User: The target is the endolytic peptidoglycan transglycosylase RlpA from Acetobacteraceae.

Target sequence: MNQAAAAERKAATQQQPQRAQQAKPQRGKASYYAPKFNGRRMANGRPFNPNANNAAHKTLPLGTTAQVTNLQNGRTAEVKVEDRGPFVPGRVIDVSPRTAEQLGMKREGTVPVEVRPLQVPDRDERVAAR

Starting minibinder: QSDYQAIQGEEELFEGYDSGDIELTSEMLMEVAENHEEAAQNVLEEGGSPEVAERYRRFAARAMRLAKKVAAREAQ

Structure prediction before any mutation:
Amino acid sequence: MNQAAAAERKAATQQQPQRAQQAKPQRGKASYYAPKFNGRRMANGRPFNPNANNAAHKTLPLGTTAQVTNLQNGRTAEVKVEDRGPFVPGRVIDVSPRTAEQLGMKREGTVPVEVRPLQVPDRDERVAAR
Amino acid sequence: QSDYQAIQGEEELFEGYDSGDIELTSEMLMEVAENHEEAAQNVLEEGGSPEVAERYRRFAARAMRLAKKVAAREAQ
């Protein structure tokens, strides 16, 4: 009984982690939200909070957590994809001002980054969050 | 940085829209079109490749066509 239950959990875990494990890191430019977006509704329906880890990404499922690395200084931060965009060529992610401070990018405004997906919500979690 | 990554991201956007995984409004698609047209103009003003600029303009036109279709649905 315990061995069969472990096999079922292993198969289910492999489906979720397999999607995250198969996602390639993305490289491009990052910028951060301007103050005019404070409190505006993101794609997931929630208000943008400049002091949280909200992020915008074109294609990652909403609810995805990802690690962002500033390639100029090596600093990292974890973000949650809750919005769509940016729709600017070469820009792969926009982060909150707090995340921009954590990444040491506030002065530059736009920096090269690597975005590595960590956890992708499964289909049931995405449907329930609606 | 990489033109390959920028193009790949935009193709993924339309693929996700076609499959239903990504919801896009006509306003978002208009933003895609405007930003790619601006990028094409910037490439030409900076003395860059006309081929790269034309790729941006083709993508902008594709986004605009889709924006019009989506806008028609939104008006219903």

Expert: All structures here are models, and every statement about binding is a prediction drawn from the modelled interface rather than a measurement.

User: The first step is Glu10→Gln in the binder's first helix. What happens?

Expert: Predicted binding is reduced. Glu10 only grazes the target's Lys58 and Pro89, while Gln10 rests against Lys58. Losing a negative charge beside that lysine may outweigh the closer fit. The starting design remains the parent sequence.

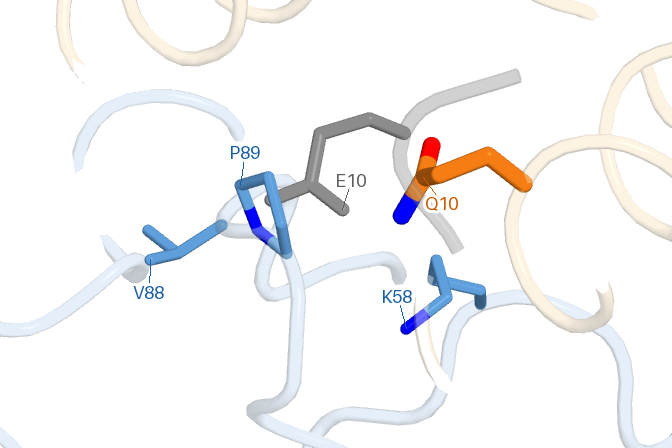
Glu10→Gln near the target's Lys58, Val88 and Pro89, with the old side chain gray, the new one orange and target residues blue. Here and below, any dashes link polar atoms that lie close in one sampled model; the text counts only contacts that most of the models share.

User: What about Asp21→Glu, in the loop after that helix?

Expert: This is predicted to strengthen binding. Asp21 hardly reaches the target's Arg84, whereas Glu21 forms a salt bridge with its Arg126, probably thanks to the extra methylene. The binder's Glu10 also gains a salt bridge to the target's Lys58. Glu21 joins the parent sequence.

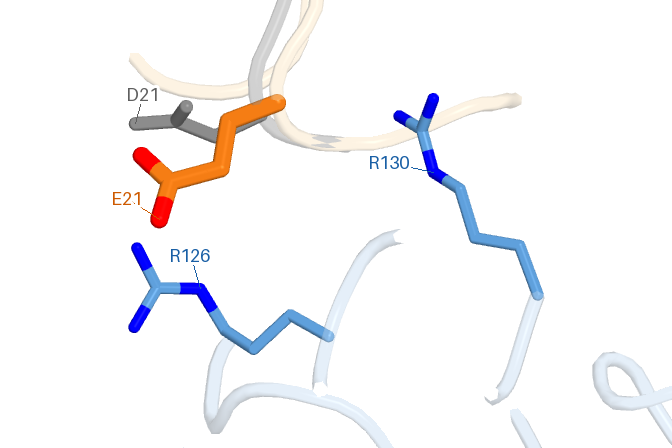
Asp21→Glu with the target's Arg126 and Arg130.

User: And Gly9→Glu in the first helix?

Expert: It is expected to hurt badly. Gly9 just brushes the target's Thr59, and with glutamate there the model finds no reliable placement for the binder. That leaves no new contacts to explain the loss, and the replacement is dropped.

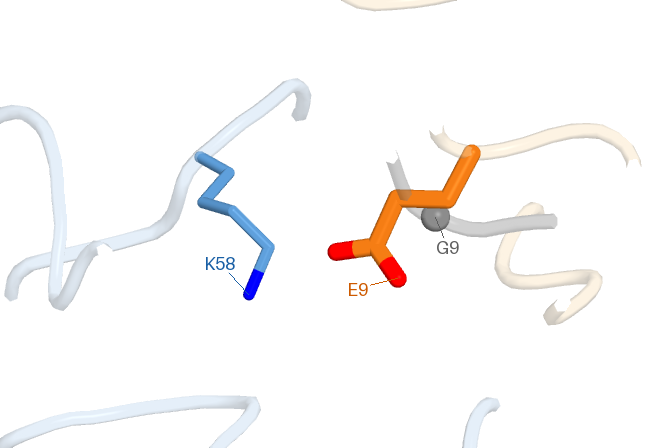
Gly9→Glu laid onto the earlier design's pose, with the target's Lys58.

User: How does Leu24→Asp fare in the loop?

Expert: Predicted binding is greatly reduced, so Leu24 stays. The leucine lies against the target's Phe87, while the aspartate variant has no dependable bound structure. A short, charged side chain is probably a poor partner for that greasy ring.

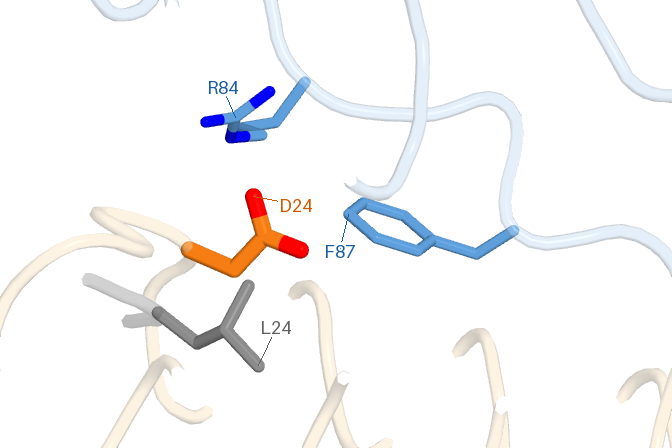
Leu24→Asp laid onto the earlier design's pose, with the target's Arg84 and Phe87.

User: What does Asn35→Glu do in the second helix?

Expert: It is predicted to weaken binding severely. Asn35 hydrogen-bonds to the backbone of the target's Phe87 and touches both Phe87 and Val88. With Glu35, the binder's position becomes uncertain. Glutamate is longer, charged and lacks the amide's hydrogen-bond donor, any of which could spoil the fit. Asn35 is kept.

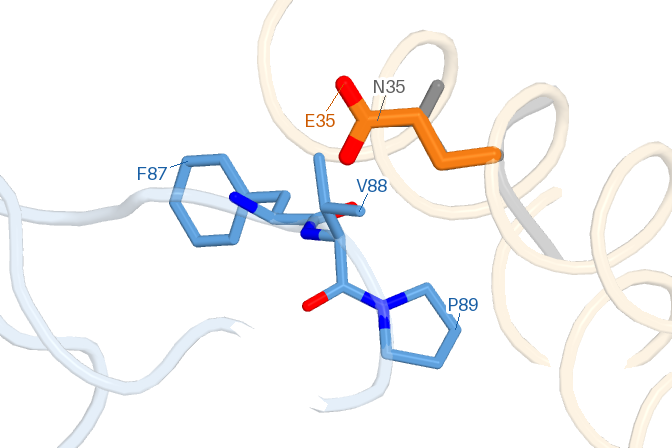
Asn35→Glu laid onto the earlier design's pose, with the target's Phe87, Val88 and Pro89.

User: Suppose Gly9→Glu comes with Asn42→Glu in the second helix?

Expert: Predicted binding is greatly improved, and both enter the parent sequence. Where Gly9 only skimmed the target's Thr59, Glu9 now hydrogen-bonds to its Gln26. Binder position 42 has no lasting contact before or after. Since Glu9 alone fares badly, Glu42 appears to matter, at least in this pairing, but the contacts do not show why.

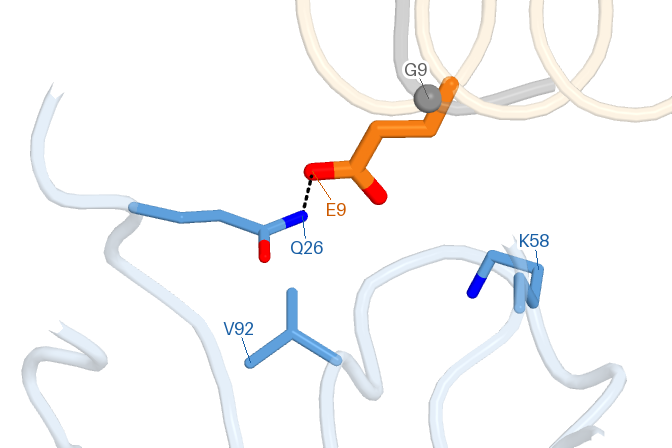
Gly9→Glu with the target's Gln26, Lys58 and Val92.

User: Next are Leu13→Ile in the first helix and Glu31→Tyr in the second.

Expert: The pair is expected to hurt considerably and is discarded. Leu13 touches the target's Lys58, Thr59 and Phe87, but Ile13 misses Thr59. Tyr31 keeps little of Glu31's contact with Phe87. The binder shifts, and its Met28 leaves the target's Arg84. Isoleucine's branching or tyrosine's bulk could be responsible.

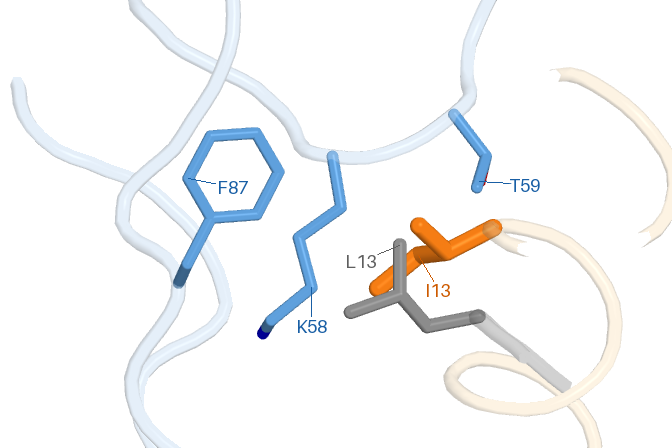
Leu13→Ile with the target's Lys58, Thr59 and Phe87.

User: What about Glu9→Ser with Glu10→Ala?

Expert: Predicted binding is essentially unchanged. Ser9 gives up the hydrogen bond to the target's Gln26 and only grazes Lys58 and Thr59. Ala10 loses all steady contact, including the salt bridge to Lys58. These polar links seem dispensable here, perhaps because water competes for them. The parent sequence keeps both glutamates.

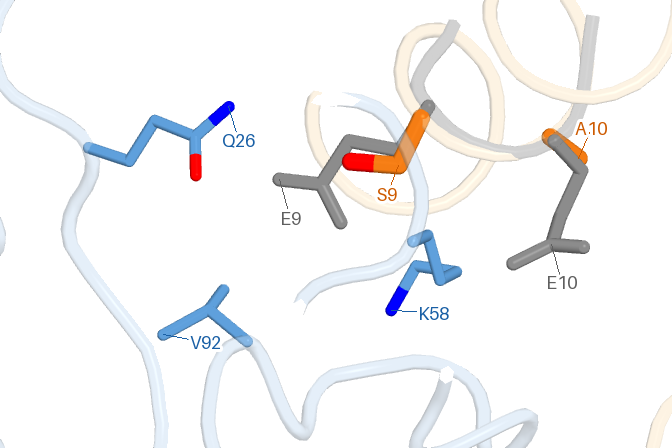
Glu9→Ser and Glu10→Ala with the target's Gln26, Lys58 and Val92.

User: And Leu29→Phe in the second helix?

Expert: It makes no real difference to predicted binding and is not adopted. Neither side chain consistently meets the target, which may be why the larger ring is tolerated. The binder's Leu24 picks up a contact with the target's Arg84, without evident benefit.

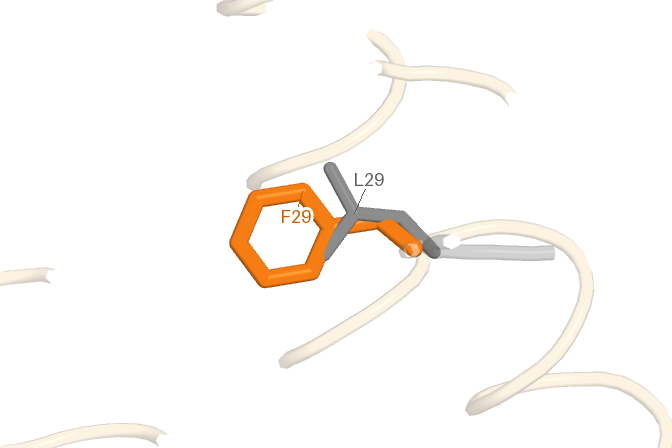
Leu29→Phe, with no target residue close enough to be drawn.

User: How about Leu13→Tyr?

Expert: Predicted binding falls sharply, so Leu13 remains. Leucine nestles among the target's Lys58, Thr59 and Phe87, whereas the tyrosine variant cannot be placed with confidence. The site may need leucine's shape, leaving little room for a rigid ring.

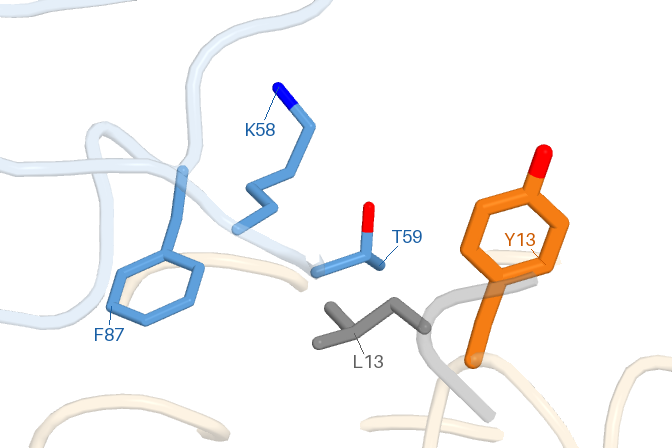
Leu13→Tyr laid onto the earlier design's pose, with the target's Lys58, Thr59 and Phe87.

User: What follows from Glu23→Asp in the loop and Ala39→Tyr in the second helix?

Expert: Together they are predicted to weaken binding greatly, and neither is kept. Asp23 loses Glu23's faint contact with the target's Arg84. Tyr39 still meets the target's Pro89, as alanine does, but the binder moves and its Glu9 loses the hydrogen bond to the target's Gln26. Crowding by tyrosine is plausible, though the shorter acid may contribute.

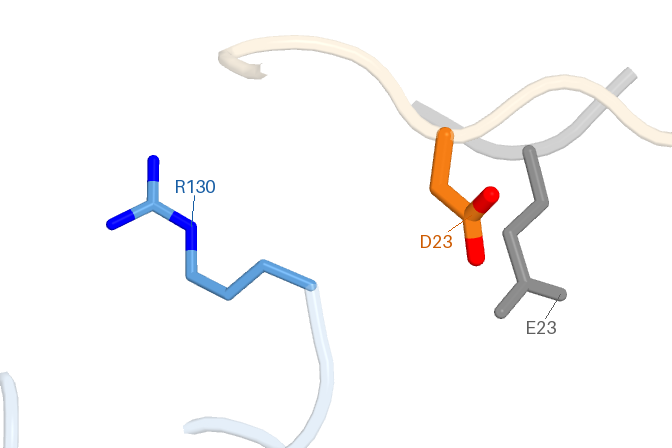
Glu23→Asp with the target's Arg130.

User: And Glu9→Tyr with Glu31→Leu?

Expert: This step is expected to hurt a great deal, so the parent sequence stands. Tyr9 trades the hydrogen bond to the target's Gln26 for contacts with Lys58, Thr59 and Phe87, while Leu31 loses Glu31's contact with Phe87. The binder sits differently, possibly because tyrosine competes for the patch its own Leu13 occupies, but the two effects cannot be separated.

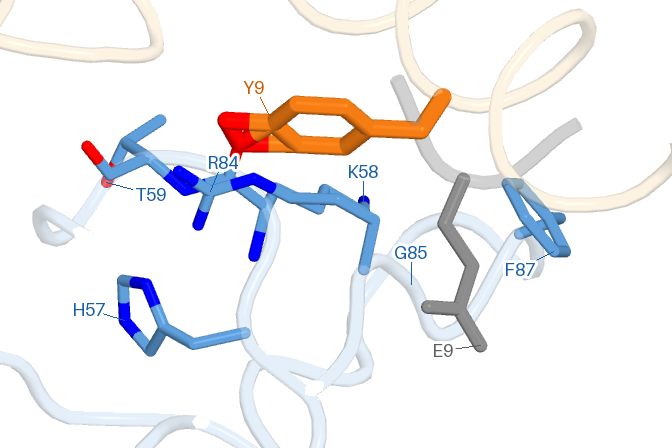
Glu9→Tyr, with the old binder laid onto the new pose, beside the target's His57, Lys58, Thr59, Arg84, Gly85 and Phe87.

User: What happens with Glu10→Thr and Glu31→Gln?

Expert: Predicted binding is improved, and both are carried into the parent sequence. Thr10 gives up the salt bridge to the target's Lys58, while Gln31 stays against its Phe87. The binder's Glu21 regains its salt bridge to the target's Arg126, which had lapsed in the parent sequence. A neutral amide may suit the aromatic ring better than an acid, though neither replacement can be credited alone.

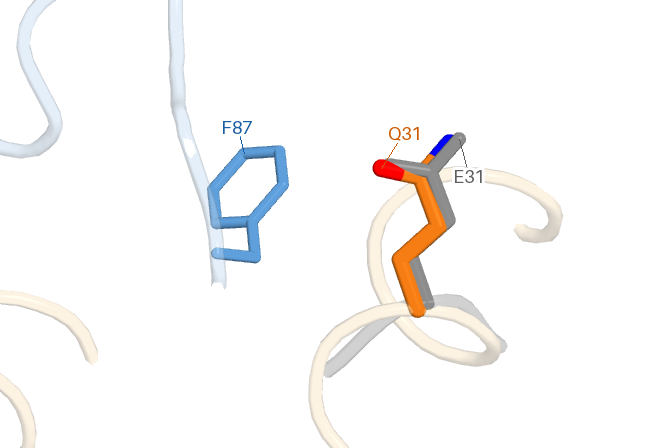
Glu31→Gln with the target's Phe87.

User: What about Val32→Ile and Asn35→Met, both in the second helix?

Expert: They are predicted to weaken binding and are set aside. Ile32 touches the target's Phe87 as valine does. Met35 still meets Phe87 and Val88 but cannot make asparagine's hydrogen bond to the Phe87 backbone. That loss is a likely cause, although isoleucine's added bulk may count too. A new salt bridge from the binder's Glu27 to the target's Arg40 does not compensate.

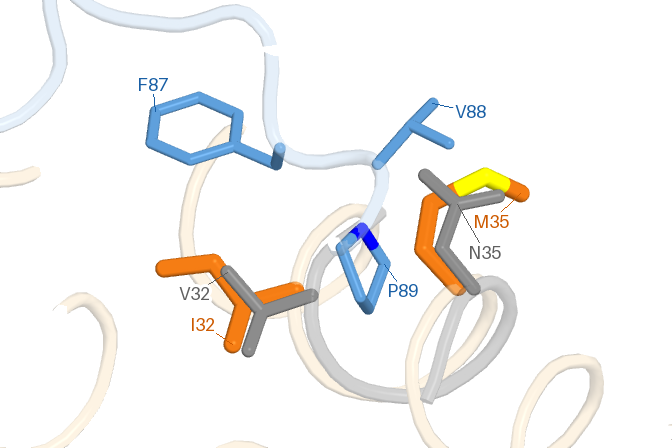
Asn35→Met and Val32→Ile with the target's Phe87, Val88 and Pro89.

User: And Gln1→Glu at the binder's N-terminus, with Leu24→Tyr?

Expert: Predicted binding stays about level, and neither is adopted. Glu1 loses slight contacts with the target's Arg27, Gly28 and Gly90. Tyr24 keeps the contact with the target's Phe87 and adds a hydrogen bond to its Lys58 backbone. However, the binder's Leu13, Glu21 and Tyr56 let go of the target's Thr59, Arg126 and Pro89, respectively, so gains and losses may cancel.

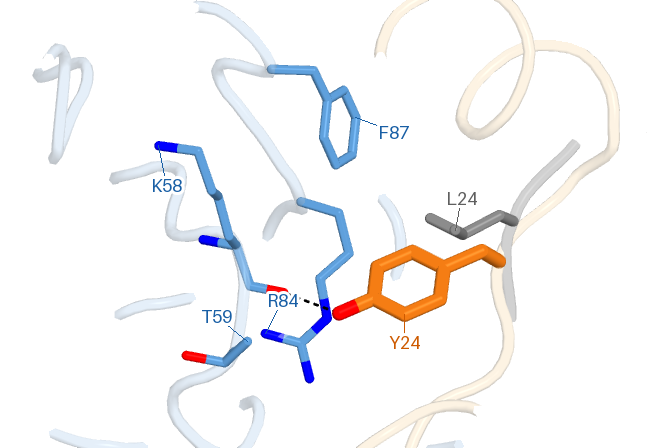
Leu24→Tyr with the target's Lys58, Thr59, Arg84 and Phe87.

User: What does Leu13→Glu do?

Expert: Predicted binding is greatly reduced, and Leu13 is retained. Leucine's contacts with the target's Lys58, Thr59 and Phe87 give way to a complex with no trustworthy arrangement. Despite the nearby lysine, this spot seems to need a well-fitted nonpolar side chain.

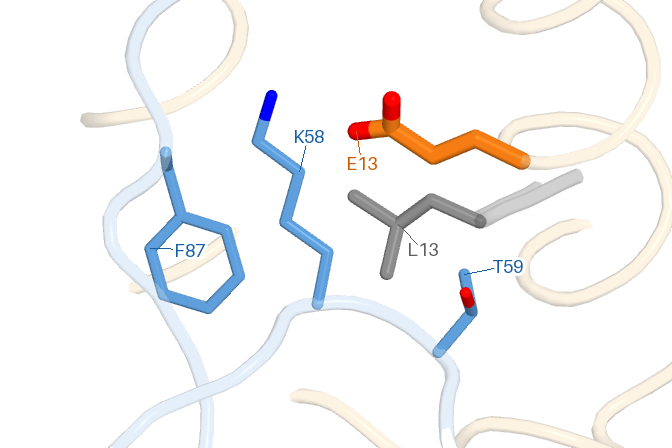
Leu13→Glu laid onto the earlier design's pose, with the target's Lys58, Thr59 and Phe87.

User: Which design is best overall, and what does this target want from a binder?

Expert: The best carries Gly9→Glu, Glu10→Thr, Asp21→Glu, Glu31→Gln and Asn42→Glu. Its interface is modelled with confidence, and its predicted binding is greatly improved over the start.

Final sequence: QSDYQAIQETEELFEGYDSGEIELTSEMLMQVAENHEEAAQEVLEEGGSPEVAERYRRFAARAMRLAKKVAAREAQ

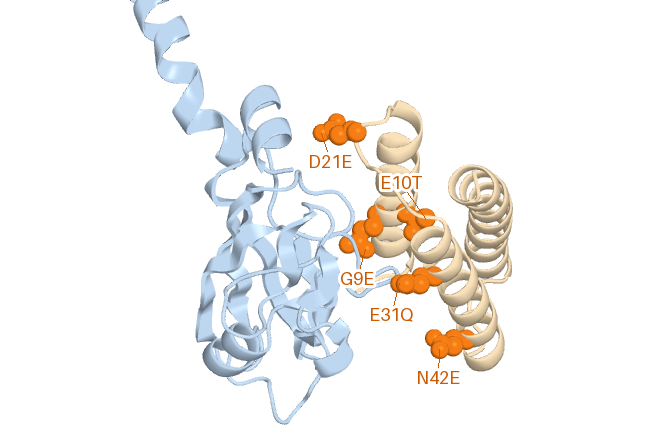
The whole final complex, with the target pale blue, the binder pale orange and side chains that differ from the start as orange spheres.

The predictions favor a snug, uncharged surface around the target's Phe87, formed by the binder's Leu13, Leu24, Met28, Gln31, Val32 and Asn35. Leucine beats every alternative tried at position 13. Position 24 appears to accept leucine or tyrosine, and position 35 prefers asparagine with its hydrogen bond to the target's backbone. Alongside, the binder's Ala6, His36, Ala39 and Tyr56 surround the target's Pro89.

Acids are favored around this core, where the binder's Glu9, Glu21 and Glu23 pair with the target's Lys58, Arg126 and Arg130, respectively. Glu21 has the clearest support. Glu9 also bonds to the target's Gln26, but is expected to help only in company with the binder's Glu42, and its contacts seem replaceable.

The predictions argue against acids at binder positions 13, 24 and 35, and against tyrosine at 13. Tyrosine at 9, 31 or 39 is also suspect, since each appears in a pair that shifts the binder and greatly reduces predicted binding.